Changing a nanobody's interface with shikimate kinase

The surface this nanobody covers on shikimate kinase from Eubacteriales is built from several helices and the loops beside them. It mixes hydrophobic patches of phenylalanine and leucine with exposed glycine backbone and a scattering of arginines. Every structure and binding outcome described here comes from computation rather than experiment.

The target sequence is: MKNIVLIGFMGTGKTTVGRRLALRLGLEFIDTDAEIERVAGKTIQDIFARHGLIRFRSEEALVIKRLSLQGGRVVATGGGAVLDSKNVDSLKKNGVLVRLTAPPEVIVQRVGKRRNRPLLNHGGALLETVQRLMREREEIYGQAADFTVDTGALSKDETVERIVSFLRKDVD

The starting nanobody is: QVQLQESGGGLVQPGGSLRLSCAASGAIFLLGYTGWYRQPPGKQREWVATISTEGKTIYADSVKGRFAISRDNAKNTVYLQMNDLKPEDTAVYYCNAFFDDDQSWGQGTQVTVSS

Modelled complex:
């Protein structure tokens, strides 16, 4: 069985949906960011700050390559993982790539809750920033994905069932 | 388009102080980590300081106790207060934002520490 790989911009629910999907399918859940931290022995903030983006990308690529040697897991990726086409190639060798997306307004609300910040006072500027960043990545996510689900219009359980329905069709 | 713009660089005597500012055109500092980096003449760019979305700060050993990073979210601005400046601190200073596994850089501001 191939891996089920969740891709997409921050705030689209990759970790939450990924955990629920893994439980629904009886599969292990892996978050590539957590795996990078485990292997490196330090947080992503420390890796990036002390060693830079190139080192972080190298650690990320190694984790992705290793995870792609085995199947049968649900894998949540960082939002930038698929910006490197080598990572996409690795993931696709033994994985089905499912893009999670959401309206920019939903992403702004989710980011605000996790940061415990009063985002309503910054909503317009943050919304415009998120809209621009999402537009910059749209083609890359679209080209990488085998299937796309908009999580803003669906409950988490509905999102999981849409993915399961797609996987049953694809596996058959 | 979100842009990072550094300011506050200049010429200063050893032992002096400067405060660098990094202004963003959007609310990019709410999305991830922000930091300062520097490139001394003829050397590779090196990390100086980072502030997380939660306000946690970390510093390179060479600047601990002399430099302080801070953020004003209302102004979309990150600061680097540099005290007790030494000739070794001479560099182009760059602001960086790291968010969702990607980054943006500013244009840089020159700091020169010379008598």
């Amino acid at each position: 069985m191939k891996n089920i790989v969740l891709i997409g911009f921050m705030g689209t629910g990759k970790t939450t949906v990924g955990r629920r999907l893994a439980l629904r399918l009886g599969l292990e859940f892996i978050d590539t960011d957590a795996e990078i931290e485990r292997v490196a022995g330090k947080t992503i903030q420390d890796i990036f700050a002390r060693h830079g983006l190139i080192r972080f990308r190298s650690e990320e690529a190694l984790v992705i390559k290793r995870l792609s040697l085995q199947g049968g897991r649900v894998v949540a990726t960082g939002g930038g993982a698929v910006l490197d086409s080598k990572n996409v190639d690795s993931l696709k060798k033994n994985g089905v790539l499912v893009r999670l997306t959401a309206p920019p307004e939903v992403i702004v609300q989710r980011v605000g809750k996790r940061r415990n910040r009063p985002l309503l006072n910054h909503g317009g500027a943050l919304l415009e920033t998120v809209q621009r960043l999402m537009r910059e990545r749209e083609e890359i996510y679209g080209q990488a994905a085998d299937f796309t689900v908009d999580t803003g219009a669906l409950s988490k359980d509905e999102t999981v069932e849409r993915i399961v329905s797609f996987l049953r069709k694809d596996v058959d | 388009q979100v842009q990072l713009q550094e300011s506050g660089g200049g010429l200063v005597q050893p032992g002096g102080s400067l405060r660098l500012s990094c202004a963003a055109s959007g609310a990019i500092f709410l999305l991830g980590y922000t930091g300062w980096y520097r490139q001394p003449p003829g050397k590779q760019r090196e990390w100086v300081a980072t502030i997380s979305t939660e306000g946690k700060t970390i510093y390179a050993d060479s600047v601990k106790g002399r430099f302080a990073i801070s953020r004003d979210n209302a102004k979309n601005t990150v600061y680097l207060q540099m005290n007790d400046l030494k000739p070794e601190d001479t560099a182009v200073y760059y602001c960086n934002a790291f968010f969702d596994d990607d980054q943006s850089w500013g244009q840089g501001t020159q700091v020169t520490v010379s008598s």

Each round makes changes to the parent sequence, meaning the best design so far, and is judged against it. Changes are always in the binder.

What do K56T and D101Y do together? Binder K56 grazes target Q45, while D101, in CDR3, hydrogen-bonds to target R57 and G79 but lies near the acidic D33 and E60. Predicted binding is essentially unchanged, so the parent stays. T56 gains a backbone hydrogen bond to Q45, and Y101 rests against target F56, R57 and G80. Binder D100 loses its hydrogen bonds to target M10 and G79, perhaps offsetting the relief of charge repulsion.

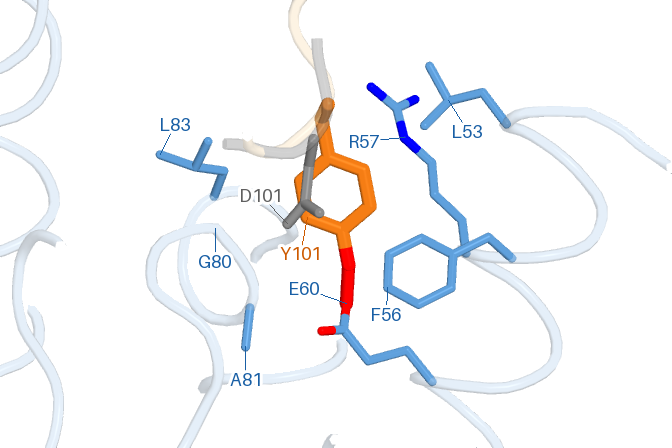
D101Y, with the parent overlaid on the new pose, shows the old side chain in gray, the new in orange and target residues including F56, R57 and G80 in blue. These views use one predicted model apiece and draw its polar contacts as dashes; the text counts only contacts that most of the models share.

How about D102T, at a CDR3 residue that only skims target R57, L83 and R137? Predicted affinity holds about level, and the change is not kept. T102 hydrogen-bonds to R137, but gains and losses elsewhere seem to even things out.

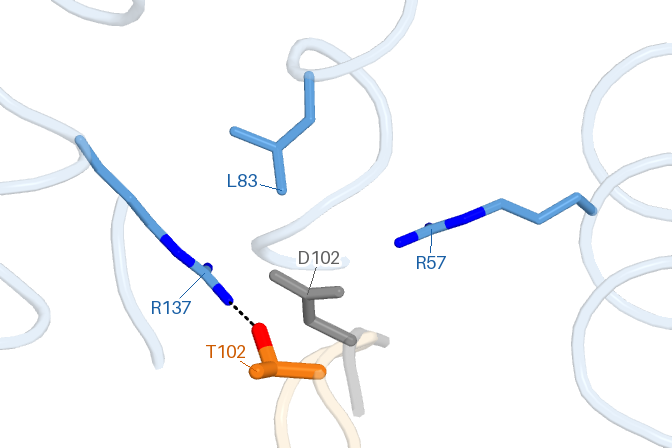
D102T beside target R57, L83 and R137.

Does S52N matter, given this CDR2 serine's faint contact with target Q45? Predicted binding is about the same, and the parent stands. N52 lies against Q45 and hydrogen-bonds to it, a gain possibly cancelled by lost CDR3 bonds to the target backbone.

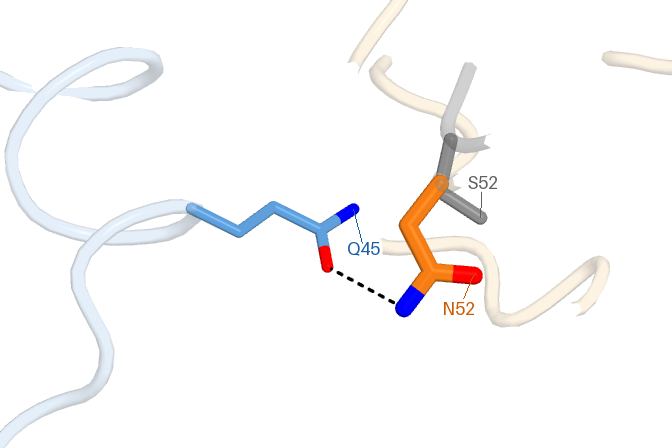
S52N next to target Q45.

What happens with L30I and F98E? Binder L30 touches target H122, and F98, in CDR3, nestles among target I44, F48, L53 and F56. Predicted affinity falls sharply, and no reliable binding pose emerges. Putting a charge into a hydrophobic patch is the likely cost, though L30I may contribute.

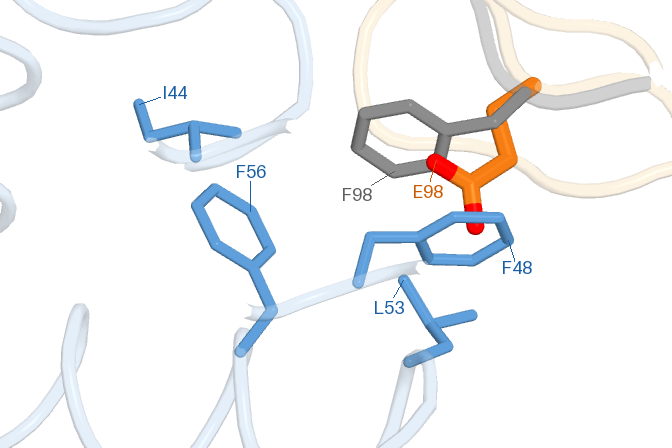
F98E, overlaid on the parent's pose, among target I44, F48, L53 and F56.

How does CDR1 respond to L31F with Y33W? Binder L31 contacts target M10, V111 and L126, and Y33 leans on target Q45. Predicted binding is greatly reduced, with the nanobody's placement left uncertain. Both side chains grow, so crowding is plausible.

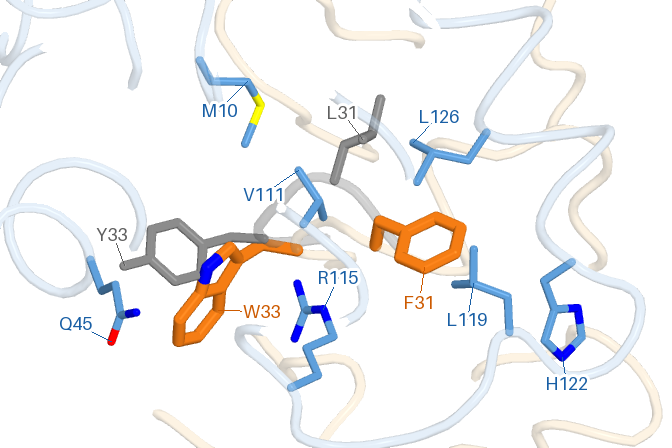
L31F and Y33W with target M10, Q45, V111 and L126.

And if L31F comes with Y33L and D102E? This alters the same CDR1 contacts, plus D102's slight touch on target R57, L83 and R137. Again predicted affinity falls steeply, without a convincing pose. The shared L31F is a suspect, but neither round isolates it.

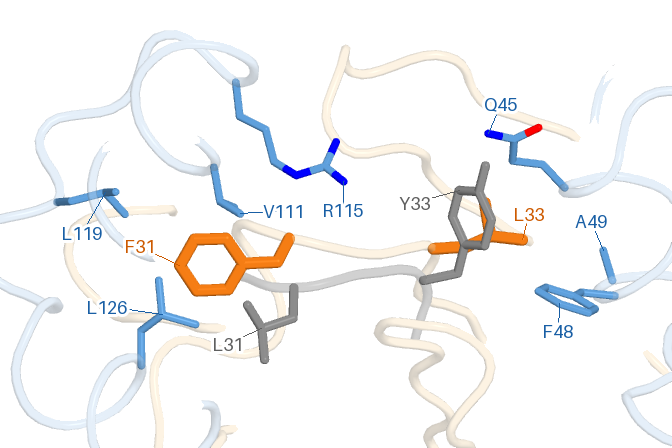
L31F and Y33L near target Q45, F48, V111 and L126.

What comes of T53W, D100Y and D101W? Binder T53 meets target R115 and R117, D100 forms a salt bridge with target R137, and both aspartates engage the target loop at G79 and G80. The result is a large fall in predicted affinity and no dependable complex. Bulky rings may not fit where these short polar residues sit, and none can replace the salt bridge.

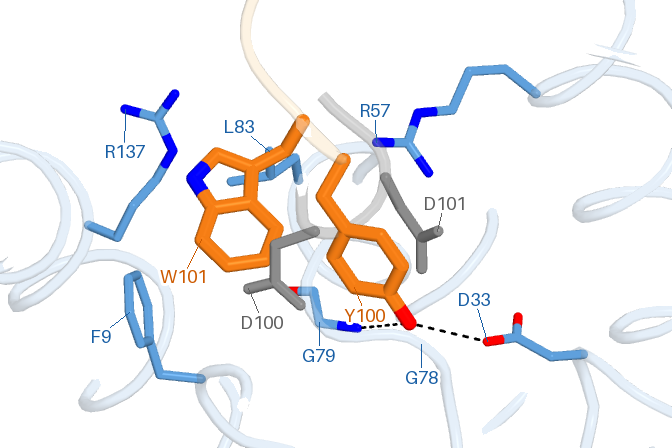
D100Y and D101W with target F9, R57, G79 and R137.

What does A27Y do alone? This CDR1 alanine touches target L126 and makes a backbone hydrogen bond to T129. Predicted binding is much reduced, and the binder cannot be placed with confidence. The likeliest reading is that this target helix leaves little room for a ring.

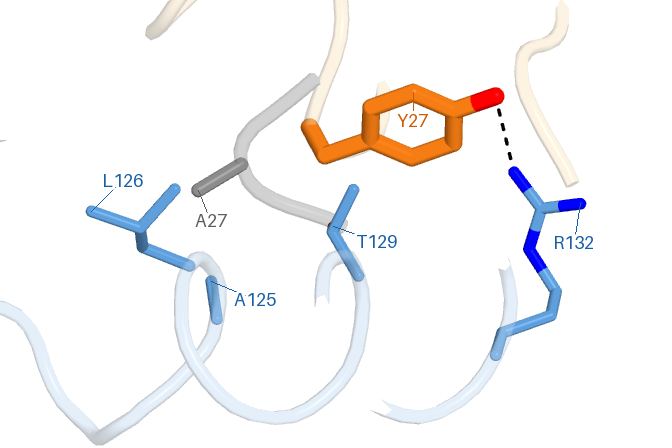
A27Y beside target A125, L126, T129 and R132.

How do Y33F and D101S fare? Binder Y33 rests on target Q45, and D101 sits close to the negative charges of target D33 and E60. Predicted binding is improved, and this becomes the parent sequence. F33 reaches target I44 as well as Q45, while S101 keeps the backbone hydrogen bond to target R57 without the repulsion. Either change could be responsible, though removing the charge with tyrosine, alongside K56T, brings no net gain.

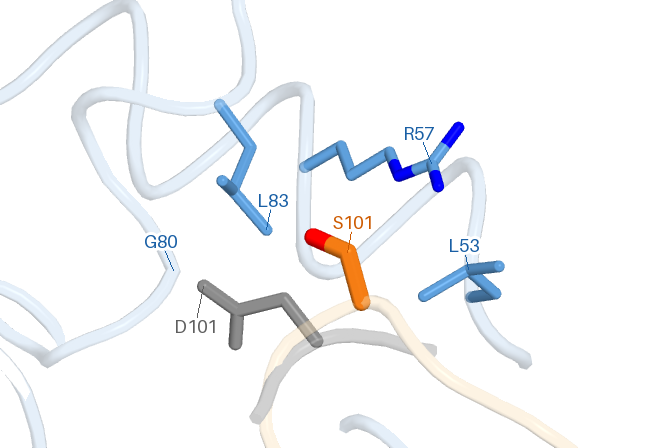
D101S, with the earlier binder overlaid on the new pose, near target L53, R57, G80 and L83.

What about S52L with D102A? Binder S52 brushes target Q45, and D102 now has no stable partner. Predicted affinity falls. L52 settles against Q45, but binder T50 loses its hold on that residue and F33 leaves target I44, so the leucine may displace useful contacts. D102A could share the blame.

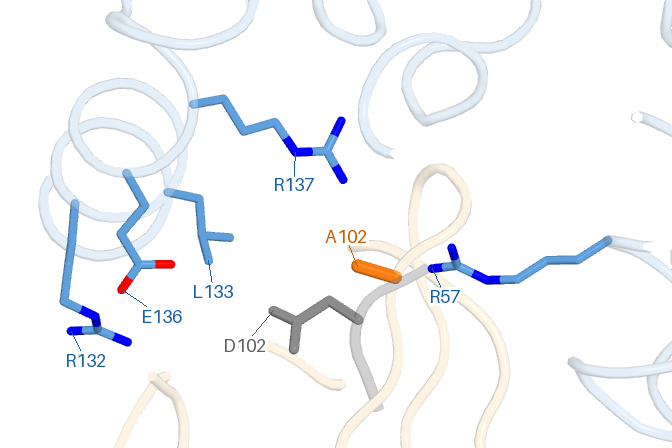
D102A with target R57, L133 and R137.

What is the effect of L31E, where the leucine lies against target M10 and L126? Predicted binding is severely reduced, and no trustworthy pose remains. These nonpolar neighbors probably offer a carboxylate nothing in return for the water it must shed.

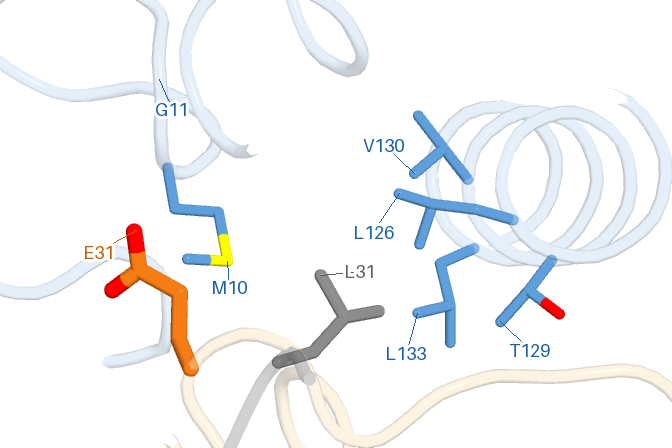
L31E, overlaid on the parent's pose, near target M10, L126 and L133.

How does T50Y play out in CDR2? The threonine touches target Q45 and shares a backbone hydrogen bond with it. Predicted affinity falls a long way, leaving the pose unresolved. Tyrosine is probably too large for such close quarters.

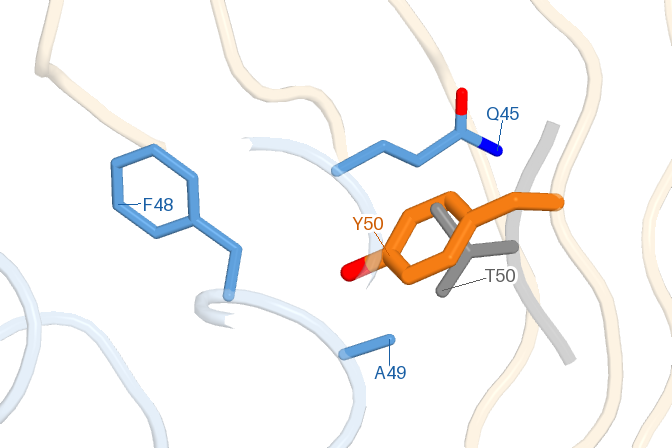
T50Y beside target Q45, F48 and A49.

What follows from A27M and I58Q? Binder A27 contacts target L126, while I58 covers target Q45 and D46. Predicted binding is strongly reduced, with no clear docking arrangement. Methionine may crowd position 27 as tyrosine seems to, but losing the isoleucine's packing could also matter.

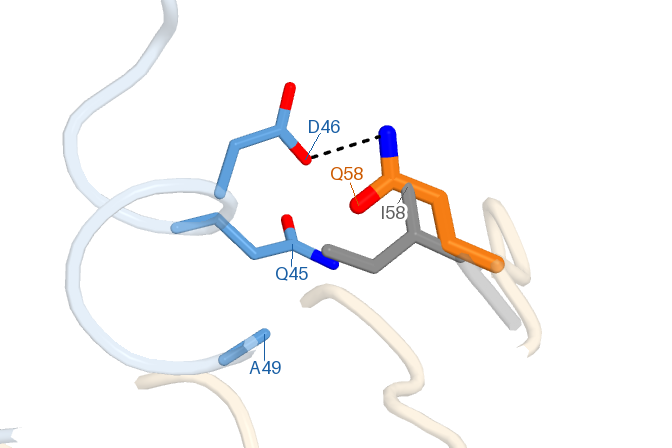
I58Q with target Q45, D46 and A49.

Where do A27S, T57A and D102T lead? Binder A27 sits on target L126, T57 grazes target Q45, and D102 makes no lasting contact. Predicted affinity rises, and all three changes enter the parent sequence. S27 stays on L126, A57 has no steady partner, and T102 lightly touches target R57, L83 and R137. Binder D100 regains hydrogen bonds to the backbone of target M10 and G79, which may help, but no single change can take the credit.

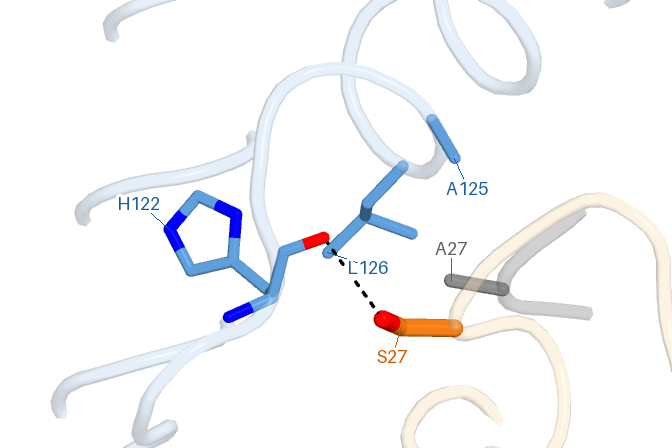
A27S near target H122, A125 and L126.

Do E54Y and Y59M make a difference? In CDR2, E54 has no consistent contact and Y59 only brushes target R50. Predicted binding is greatly reduced. Y54 skims target R114 and R117, M59 still brushes R50, and binder D100 loses its bond to target M10. These small shifts do not explain so large a loss.

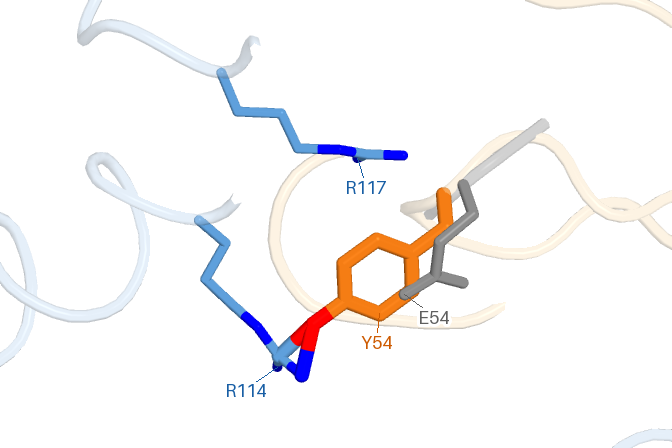
E54Y beside target R114 and R117.

What does F98L do where the ring meets target F48, L53 and F56? Predicted affinity falls. L98 keeps F48 and L53 but misses F56, and binder D100 loses its bonds to target M10 and G79. The patch appears to need reach as well as hydrophobicity.

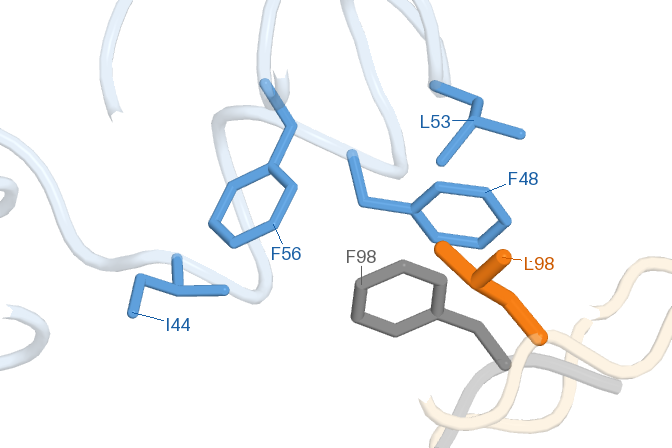
F98L among target I44, F48, L53 and F56.

How about S27L with N96M? Binder S27 touches target L126, and N96 touches target F48. There is a steep fall in predicted affinity, although both contacts survive and L27 adds target H122. The contacts offer no clear cause, but the result fits the other large substitutions at position 27.

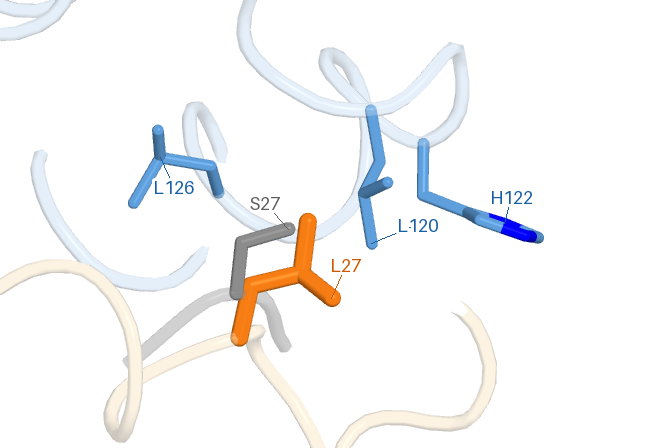
S27L with target L120, H122 and L126.

What does T102Q bring, where threonine only just reaches target R57, L83 and R137? Predicted binding is improved, and the change is kept. Q102 lies against L83 and hydrogen-bonds to R137, and binder F99 gains target F9, though D100 loses its bonds to target M10 and G79. Since the lone D102T change also bonds to R137 without benefit, glutamine's fuller contact with L83 may be the difference.

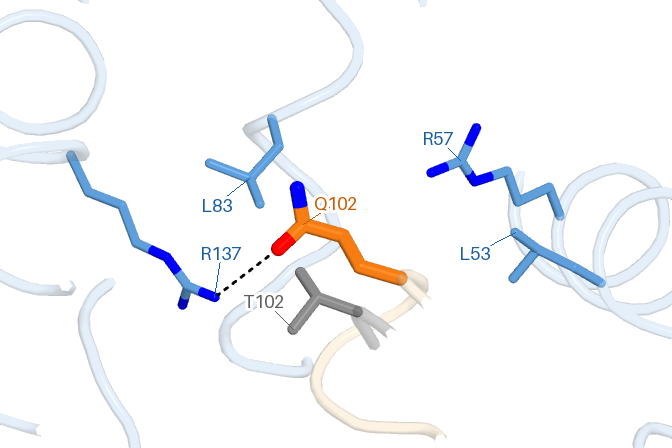
T102Q near target L53, R57, L83 and R137.

That variant is the best overall, differing from the start by A27S, Y33F, T57A, D101S and D102Q. Its predicted binding is greatly improved over the start, and the modelled interface is moderately confident.

Its sequence is: QVQLQESGGGLVQPGGSLRLSCAASGSIFLLGFTGWYRQPPGKQREWVATISTEGKAIYADSVKGRFAISRDNAKNTVYLQMNDLKPEDTAVYYCNAFFDSQQSWGQGTQVTVSS

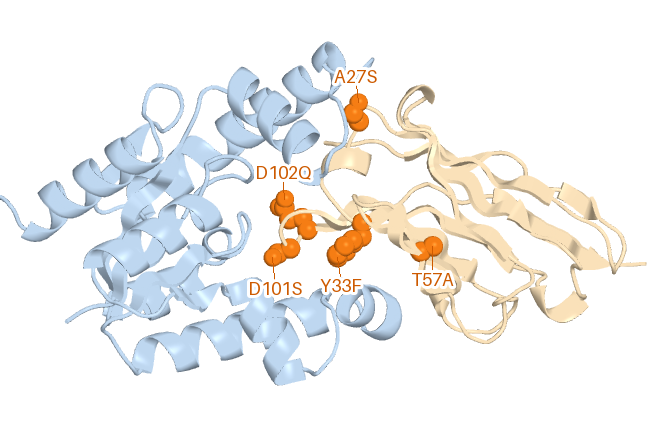
The whole final complex, with the target pale blue, the binder pale orange and side chains that differ from the start as orange spheres.

For this target, the predictions favor hydrophobic anchors of the right size. Binder L31 fits against target M10, V111 and L126, F98 spans target F48, L53 and F56, and F99 meets target F9, M10 and L133. Binder F33, T50 and I58 surround target Q45.

The favored CDR3 then turns polar, with D100 pairing with target R137, a small neutral S101 hydrogen-bonding to target E60, and Q102 reaching target L83 and R137. Binder position 27 does best with alanine or serine. The predictions argue against bulk at binder positions 27 and 50, negative charge at 31 and probably 98, and shrinking F98 to leucine. They also disfavor loading 53, 100 and 101 with aromatic rings at once, though the share of each is unknown.